**Design review: a helical minibinder against the exonuclease Cas4**

Target, CRISPR-associated exonuclease Cas4 from Acidobacteriota (possibly one domain of it): MTAAPAVAESEEDALPLSGLQHLAFCPRQWALIHLEQAWEENRLTAEGRLLHERVDLPGQTRRESVRTVRGMWLECRRLRLTGRADVVEFRPEPYPVEYKRGKRKPDDCDAVQLCAQALCLEEMLGASIPAGAIFYGDPRRRLEIPFTPQLRERTEQLAATMHRLYRERITPPAQPGPYCRSCSLINICLPEATATQTGAAHWLSQQLRSLKQDL

Starting minibinder, 94 residues: DEEREEELAEELDEAFKEFFRKVWKLREEGTLTEESLKAVVKELFIDFVKKEDIDDLIEELLKGYEKPDFSSSSGSIDYPLFGFDFIELVRKAR

Folding the sequences together gives this model.
């Protein structure tokens, strides 16, 4: 049995569950954010700051038999994930709720993130969590998300892929498509120019991006 | 002031993470009891309150739970909420 500092090893092995949302959207976007880009803050700090800025500081509200905890820290040792839930309602069973400022997206990225939160809570609390919700600010609608076996399997597969890409330092090549128009990183990704294999194409893309910034 | 409150919030947040991890380990090992929970709370939060007050704060919070169930994994939902409730008491005691 290998003895290691539990706290340091756990923190180095865990990846932000918010990365699953990026990976579900586009594997290259995930890599540019979490692997290639100098995210000025570390991944856990950046995720925590974003969650706190969009949701009230950690705390709780009690109302009859329902307790609401905001900003609850999350961890899943099995999937090596960490993060925070915007809101968890206890009735008495846990029910995660994620708040999104914008409109509902047509893909399952938000559902994957919410499912990852549920998987964390199930492990942490020893509970079964069959559903949660996403509250979209436009048009201010709560959407219930059942955590089906298919969604759970997809979420777990994405977690495994995220860790593999991170461990192996792989930046997947661009796969240009209609979703690139909504990608905030399109000007860094250059999807038409980087739709080749990783490695040499990655090096060239980084050099070209660096030269453009100097101009 | 607001800067001191934010520092306290961050320090309490880190203490809560450690509280949860220690209690989670005790639950997995089957050694989570009222006594081991109190020991974890005291270890992690003694520096946030007056020493003469911490035992009283722990006992006061436990009365609010009436009969916490530490005996099964399905009954372990309360200990994260215990942690949040204790943090609120710490803020009030300061």
């Amino acid at each position: 049995m290998t003895a290691a500092p539990a706290v340091a090893e756990s923190e180095e092995d865990a990846l932000p569950l918010s990365g699953l949302q990026h990976l579900a959207f586009c594997p290259r976007q995930w890599a540019l954010i979490h692997l290639e880009q100098a995210w000025e803050e570390n991944r856990l700090t950046a995720e925590g700051r974003l969650l706190h800025e969009r949701v009230d500081l950690p705390g709780q509200t009690r109302r009859e038999s329902v307790r609401t905890v905001r900003g609850m820290w999350l961890e899943c040792r099995r999937l090596r994930l960490t993060g925070r839930a915007d809101v968890v309602e206890f009735r008495p069973e846990p029910y995660p709720v994620e708040y999104k400022r914008g409109k509902r997206k047509p893909d399952d990225c938000d559902a994957v993130q919410l499912c990852a939160q549920a998987l964390c809570l199930e492990e942490m609390l020893g509970a079964s969590i069959p559903a949660g919700a996403i509250f979209y600010g436009d048009p201010r609608r709560r959407l219930e998300i059942p955590f089906t076996p298919q969604l759970r399997e997809r979420t777990e597969q994405l977690a495994a892929t995220m860790h593999r890409l991170y461990r192996e330092r792989i930046t997947p090549p661009a796969q240009p498509g209609p979703y690139c128009r909504s990608c905030s990183l399109i000007n860094i990704c250059l999807p038409e120019a980087t739709a080749t294999q990783t490695g040499a194409a990655h090096w060239l893309s980084q050099q070209l991006r660096s030269l453009k910034q100097d101009l | 002031d607001e800067e001191r409150e934010e520092e306290l919030a961050e320090e309490l947040d880190e203490a809560f993470k450690e509280f949860f991890r220690k209690v989670w380990k005790l639950r997995e090992e089957g050694t989570l009891t009222e006594e081991s929970l109190k020991a974890v709370v005291k270890e992690l939060f003694i520096d946030f309150v007056k020493k003469e007050d911490i035992d009283d704060l722990i006992e006061e919070l436990l009365k609010g739970y009436e009969k916490p169930d530490f005996s099964s994994s399905s009954g372990s939902i309360d200990y994260p909420l215990f942690g949040f409730d204790f943090i609120e008491l710490v803020r009030k005691a300061r």

Cas4 nucleases help prepare the DNA fragments that CRISPR systems store as immune memory. The site was a mixed surface on the target. Its strands supplied R67, V69, M72, W73, E75, R84, F90 and P94, a helix supplied E123, M124 and L125, and loops added residues such as P58, R62, R63 and R77. Greasy patches therefore lay among many positive charges and a few negative ones.

The starting binder met this surface with helix 1 and helix 4. From helix 1, D13 formed a salt bridge with target R84, R21 paired with E75, and E28 paired with R77, while F20 and W24 covered W73, M124 and their neighbors. From helix 4, P80, L81 and F84 filled the greasy patches and D85 paired with R67.

The structures here are modelled, and every verdict on binding is likewise a computed one, drawn from how a structure prediction model rated the interface; nothing was measured.

1. The first mutant combined D13E and F20M on helix 1 with G83A on helix 4. It was disfavored by the calculation, and the incumbent stayed. D13 had paired with target R84, F20 had covered W73 and M124, and G83 had no steady contact. The mutant's placement was too uncertain for its new contacts to be read. E13 kept the acid, so the charge alone does not explain the loss, and the three substitutions cannot be separated.

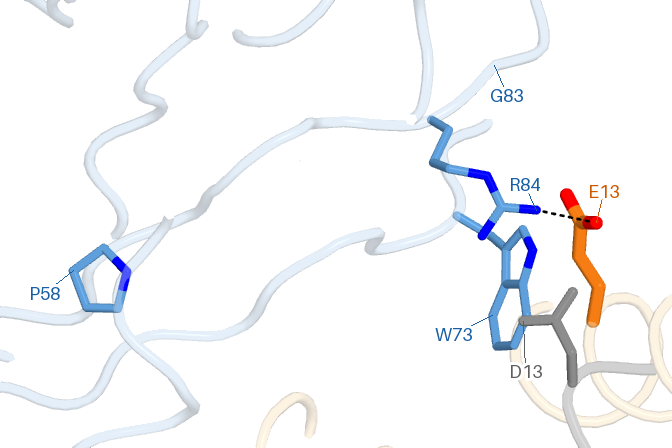
D13E on the binder, old side chain gray and new one orange, with target residues P58, W73, G83 and R84 in blue. The close-ups each come from a single predicted structure, whose polar contacts are dashed; the text follows the consensus of the predictions, so the two can differ.

2. The second mutant carried L81F and F84E, both on helix 4. Predicted binding was sharply reduced, and the incumbent stayed. L81 had rested against target R67 and F90, and F84 had covered V69 and M72. With both changed, the model no longer settled on a trustworthy placement. An acid facing V69 and M72 probably suited that greasy patch poorly, but this pair does not show which substitution did the damage.

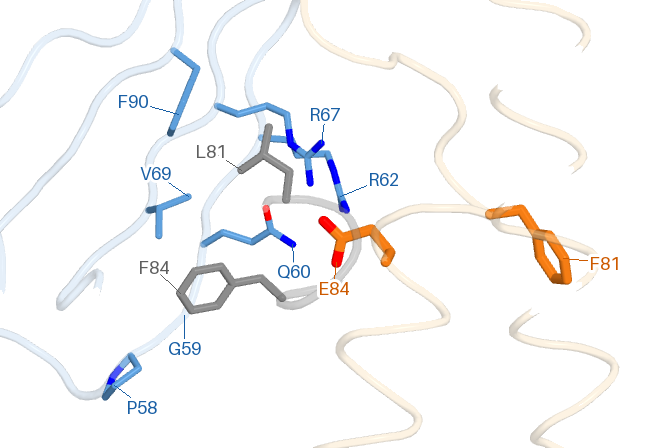
L81F and F84E laid onto the earlier design's pose, near target residues P58, G59, Q60, R62, R67, V69 and F90.

3. This mutant had L81F alone. The substitution was predicted to be very harmful, so the incumbent was kept. L81 had sat against R67 and F90 of the target, and no reliable contacts replaced that packing. Phenylalanine is also greasy, so polarity is not the explanation; its larger ring may have fitted poorly in this version of the interface.

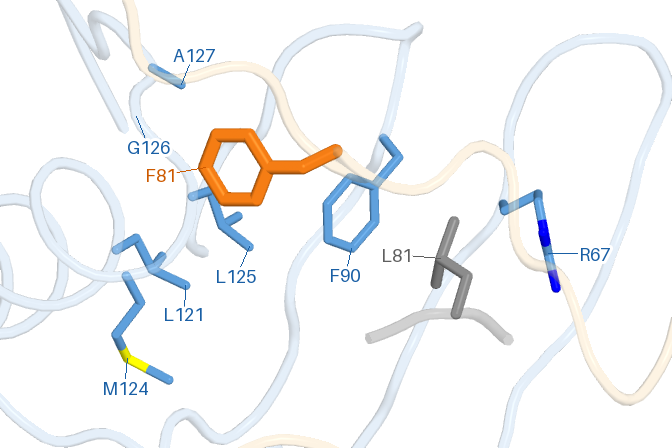
L81F laid onto the earlier design's pose, with target residues R67, F90, L121, M124, L125, G126 and A127.

4. Here F84E stood alone. Predicted affinity fell steeply, and the incumbent remained in place. F84 had packed against target V69 and M72, and the model gave the mutant no dependable position. The likely reason is that a charged side chain is a poor partner for two greasy ones.

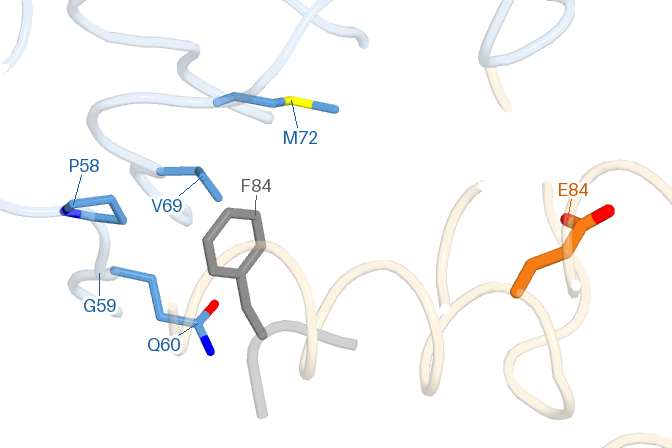
F84E laid onto the earlier design's pose, with target residues P58, G59, Q60, V69 and M72.

5. The next mutant paired D13A on helix 1 with R91Q near the end of helix 4. The calculation strongly disfavored it, and the incumbent stayed. D13 had formed the salt bridge with target R84, whereas R91 had no steady contact. Alanine cannot carry the charge that held R84, which is a plausible cause, though R91Q was not tested separately. The modelled placement was again unreliable.

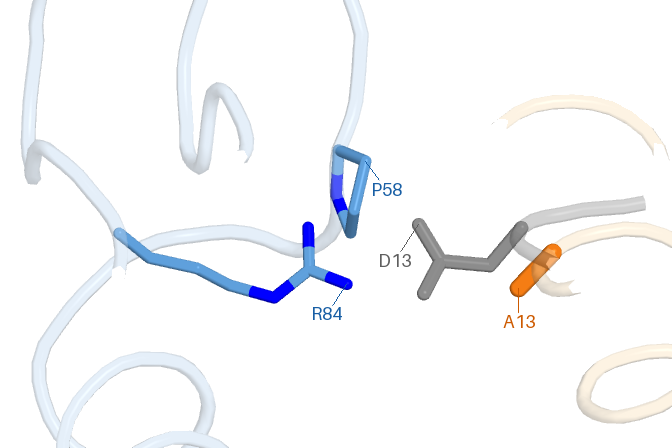
D13A laid onto the earlier design's pose, beside target residues P58 and R84.

6. This mutant joined W24R on helix 1 to L81F on helix 4. The modelled interaction became much weaker, and the incumbent was retained. W24 had spread over target E75, R77, E123 and M124, and L81 had touched R67 and F90. No firm contacts could be read afterward. L81F had been just as harmful alone on this same incumbent, so the result says little about W24R.

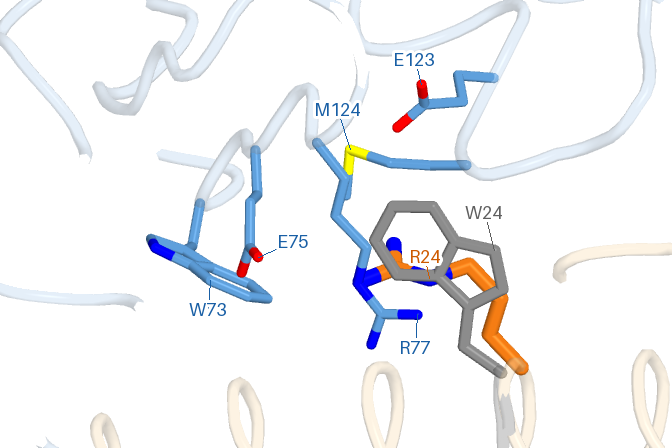
W24R laid onto the earlier design's pose, with target residues W73, E75, R77, E123 and M124.

7. Three substitutions came together: D13E and W24R on helix 1, and P80L on helix 4. Predicted binding was greatly improved, and this mutant became the incumbent. E13 kept the salt bridge with target R84. R24 exchanged the tryptophan's broad packing for a salt bridge with E75, while lying against R77 despite the like charge. L80 still covered M72 and L125 and added F90. The binder shifted, and Y79 lost its hydrogen bond to the backbone of M124. The added greasy contact and the new ion pair may both have helped, but the gain belongs to the set.

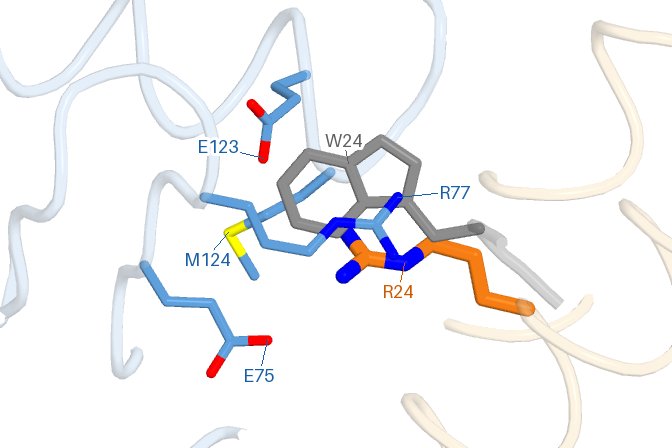
W24R on the binder, with target residues E75, R77, E123 and M124.

8. The new incumbent was given E66A and K67R, in the loop before helix 4, and D85K on that helix. The combination was predicted to be very harmful and was not carried forward. E66 had rested on target T61, K67 had made only slight contact with R63, and D85 had paired with R54 and R67. The mutant's placement was not credible. Putting a lysine where an acid had faced two arginines probably caused repulsion, although the loop substitutions were never separated from it.

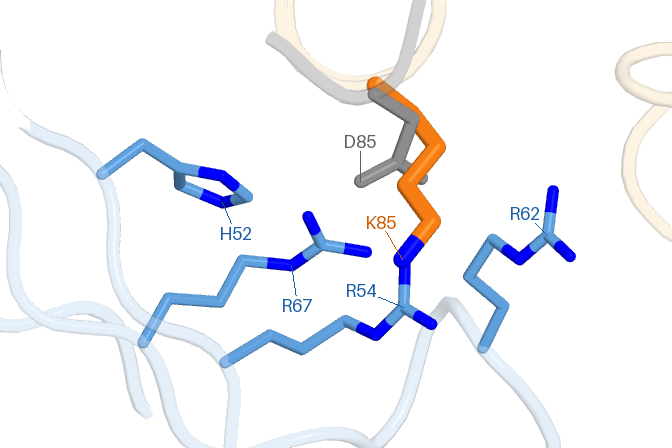
D85K laid onto the earlier design's pose, near target residues H52, R54, R62 and R67.

9. A single substitution followed on helix 1, E13I. Predicted affinity dropped heavily, and the incumbent stayed. E13 had held target R84 in a salt bridge; isoleucine has no charge to offer that arginine, which probably explains the loss. No confident arrangement replaced the old one.

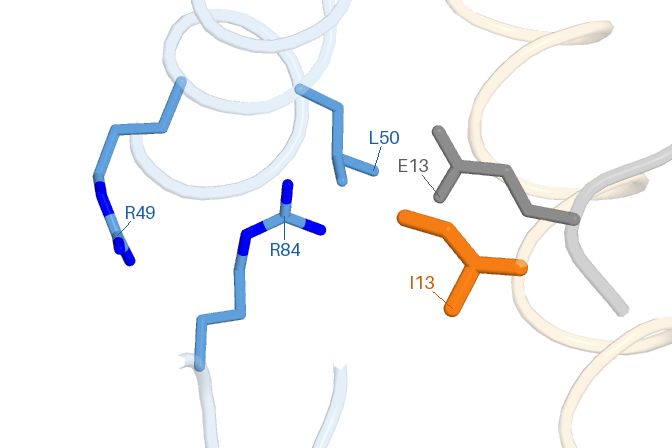
E13I on the binder, with target residues R49, L50 and R84.

10. This mutant combined E28F, on helix 1, with S76N, at the start of helix 4. It was disfavored by the calculation, leaving the incumbent unchanged. E28 had formed a salt bridge with target R77, and F28 found no steady partner. N76 still lay against L125, as S76 had. The binder shifted: I77 gained packing on F90, but D78 lost its salt bridge with R63 and E66 lost T61. Losing acidic partners for arginines is a likely cause, with the two substitutions untested apart.

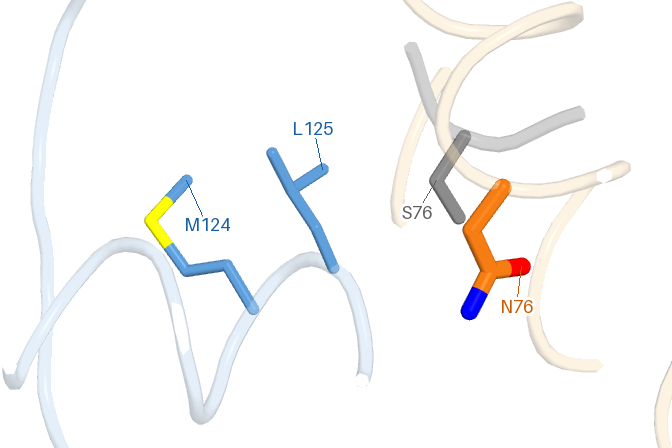
S76N on the binder, with target residues M124 and L125.

11. F84L was made alone on helix 4. The modelled interaction got stronger, and this mutant became the incumbent. F84 had by then reached target L50, H52, V69, M72 and F90, while L84 kept only L50 and H52. Elsewhere, L61 gained packing on R62 and F16 lost L50. Leucine preserved the greasy character in a smaller form, but the contacts listed do not explain why fewer of them scored better.

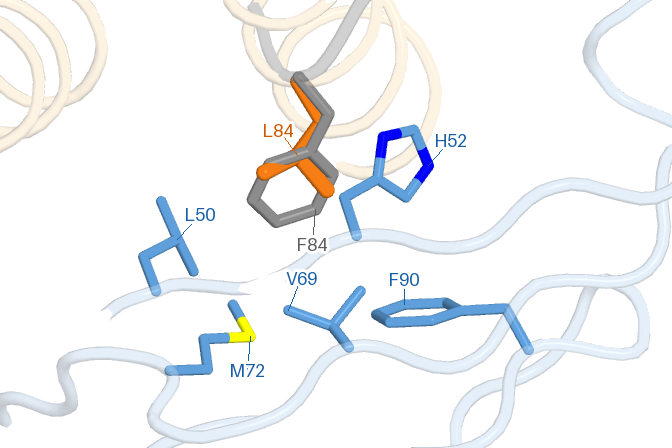
F84L on the binder, with target residues L50, H52, V69, M72 and F90.

12. E18K on helix 1 was joined by L84E on helix 4. Predicted binding was reduced, and the incumbent stayed. Position 18 had no steady contact before or after. L84 had packed against target L50 and H52, whereas E84 lay against V69. The binder shifted, gaining I77 on F90 but losing A9 on R49 and L61 on R62. An acid beside greasy V69 is a probable weakness, though E18K was not ruled out as a contributor.

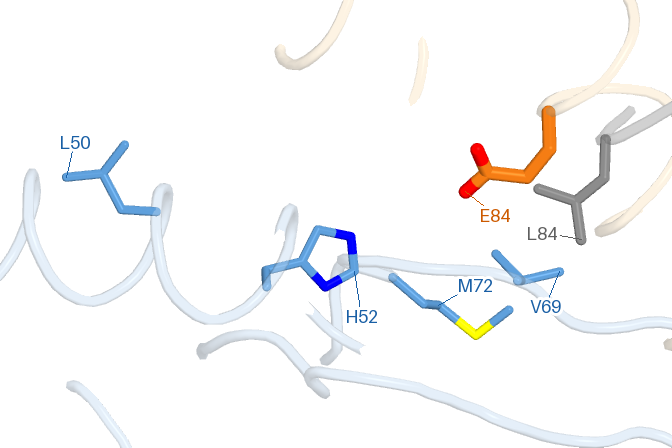
L84E on the binder, with target residues L50, H52, V69 and M72.

13. This mutant held K25R on helix 1 with L81F and L84E on helix 4. The calculation disfavored it strongly, and the incumbent was kept. Position 25 touched nothing steadily in either version. L81 had packed on target R67 and F90, but F81 had no steady contact, and E84 only grazed R70 and G71. F82 gained M72, while contacts from A9, L61 and G64 disappeared. The loss of greasy packing on helix 4 fits the result, but the set does not assign blame.

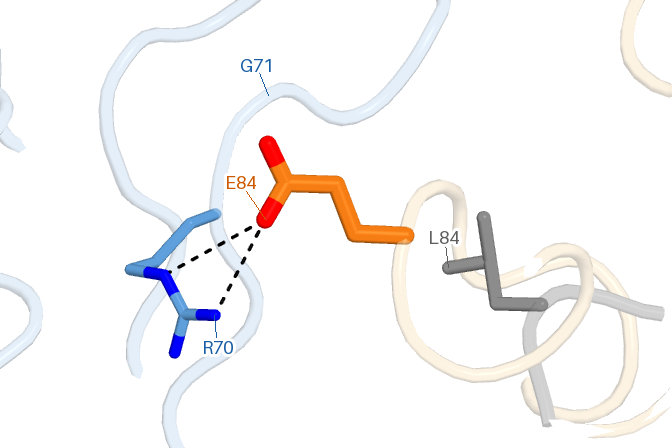
L84E, with the old binder laid onto the new pose, near target residues R70 and G71.

14. F20L on helix 1 was combined with D85R on helix 4. The pair was predicted to be very harmful, and the incumbent stayed. F20 had covered target W73, M124 and L125, and D85 had paired with R54 and R67. The binder then moved to a different place, where L20 lay on Q197 and R85 only grazed I188. Reversing the charge opposite two arginines may have helped drive it away; F20L could also have contributed.

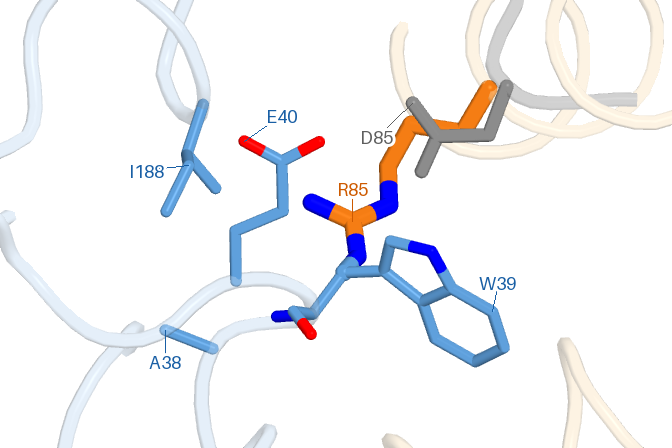
D85R, with the old binder laid onto the new pose, near target residues A38, W39, E40 and I188.

15. The mutant here combined L61A on helix 3 with L81F on helix 4. It was favored by the calculation and replaced the incumbent. L61 had packed on target R62, and A61 had no steady contact. F81 kept the partners of L81, R67 and F90. The binder shifted, L84 exchanged L50 for V69, and G64 lost a backbone hydrogen bond with R62. An aromatic ring can pack well on F90, but L61A was not tested apart, so the gain is shared.

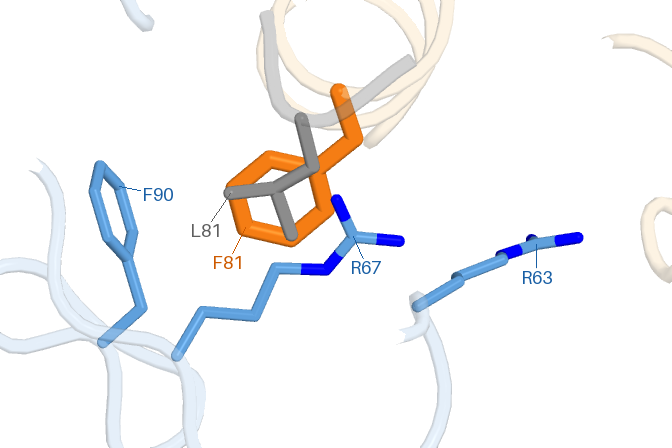
L81F on the binder, with target residues R63, R67 and F90.

That last mutant was the overall best, and its binding was predicted to be far better than the starting design's. It carried D13E, W24R, L61A, P80L, L81F and F84L.

Final minibinder: DEEREEELAEELEEAFKEFFRKVRKLREEGTLTEESLKAVVKELFIDFVKKEDIDDLIEEALKGYEKPDFSSSSGSIDYLFFGLDFIELVRKAR

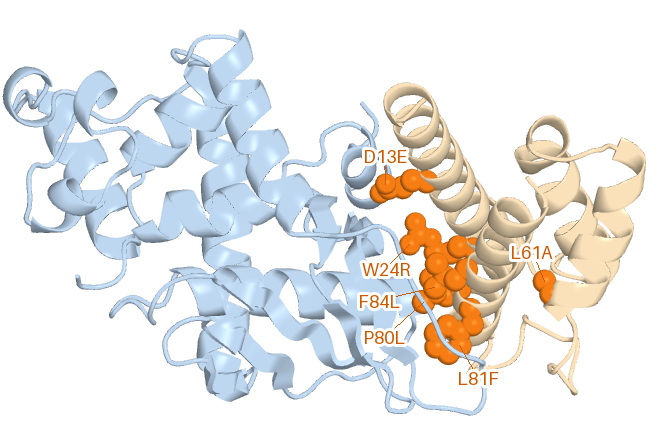
The whole final complex, target pale blue and binder pale orange, with the side chains that differ from the start shown as orange spheres.

What does this target want from a binder? The predictions favor a two-helix interface that matches charge with charge and grease with grease.

On helix 1, position 13 should hold an acid for target R84: aspartate and glutamate both made that pairing, while isoleucine alone was very harmful and alanine failed in company. E28 for R77 and R21 for E75 are worth keeping, though E28 was tested only alongside another substitution and R21 not at all. Arginine at 24 can pair with E75, but its benefit came within a set. F20 covers W73, M124 and L125; its replacements by methionine and leucine both sat in losing combinations, so keeping it is the cautious choice.

On helix 4, position 80 favors leucine over M72, F90 and L125, again on evidence from a set. Position 84 wants a greasy side chain: leucine improved on phenylalanine, and glutamate lost every time, once on its own. Position 85 should probably stay acidic toward R67, since both basic replacements failed, each in company. Position 81 depends on its surroundings: phenylalanine was harmful alone in the starting design, yet part of the best one, so it should be retested whenever its neighbors change.

The things to avoid are acids against the V69 and M72 patch, bases facing R67, and the loss of the acid opposite R84.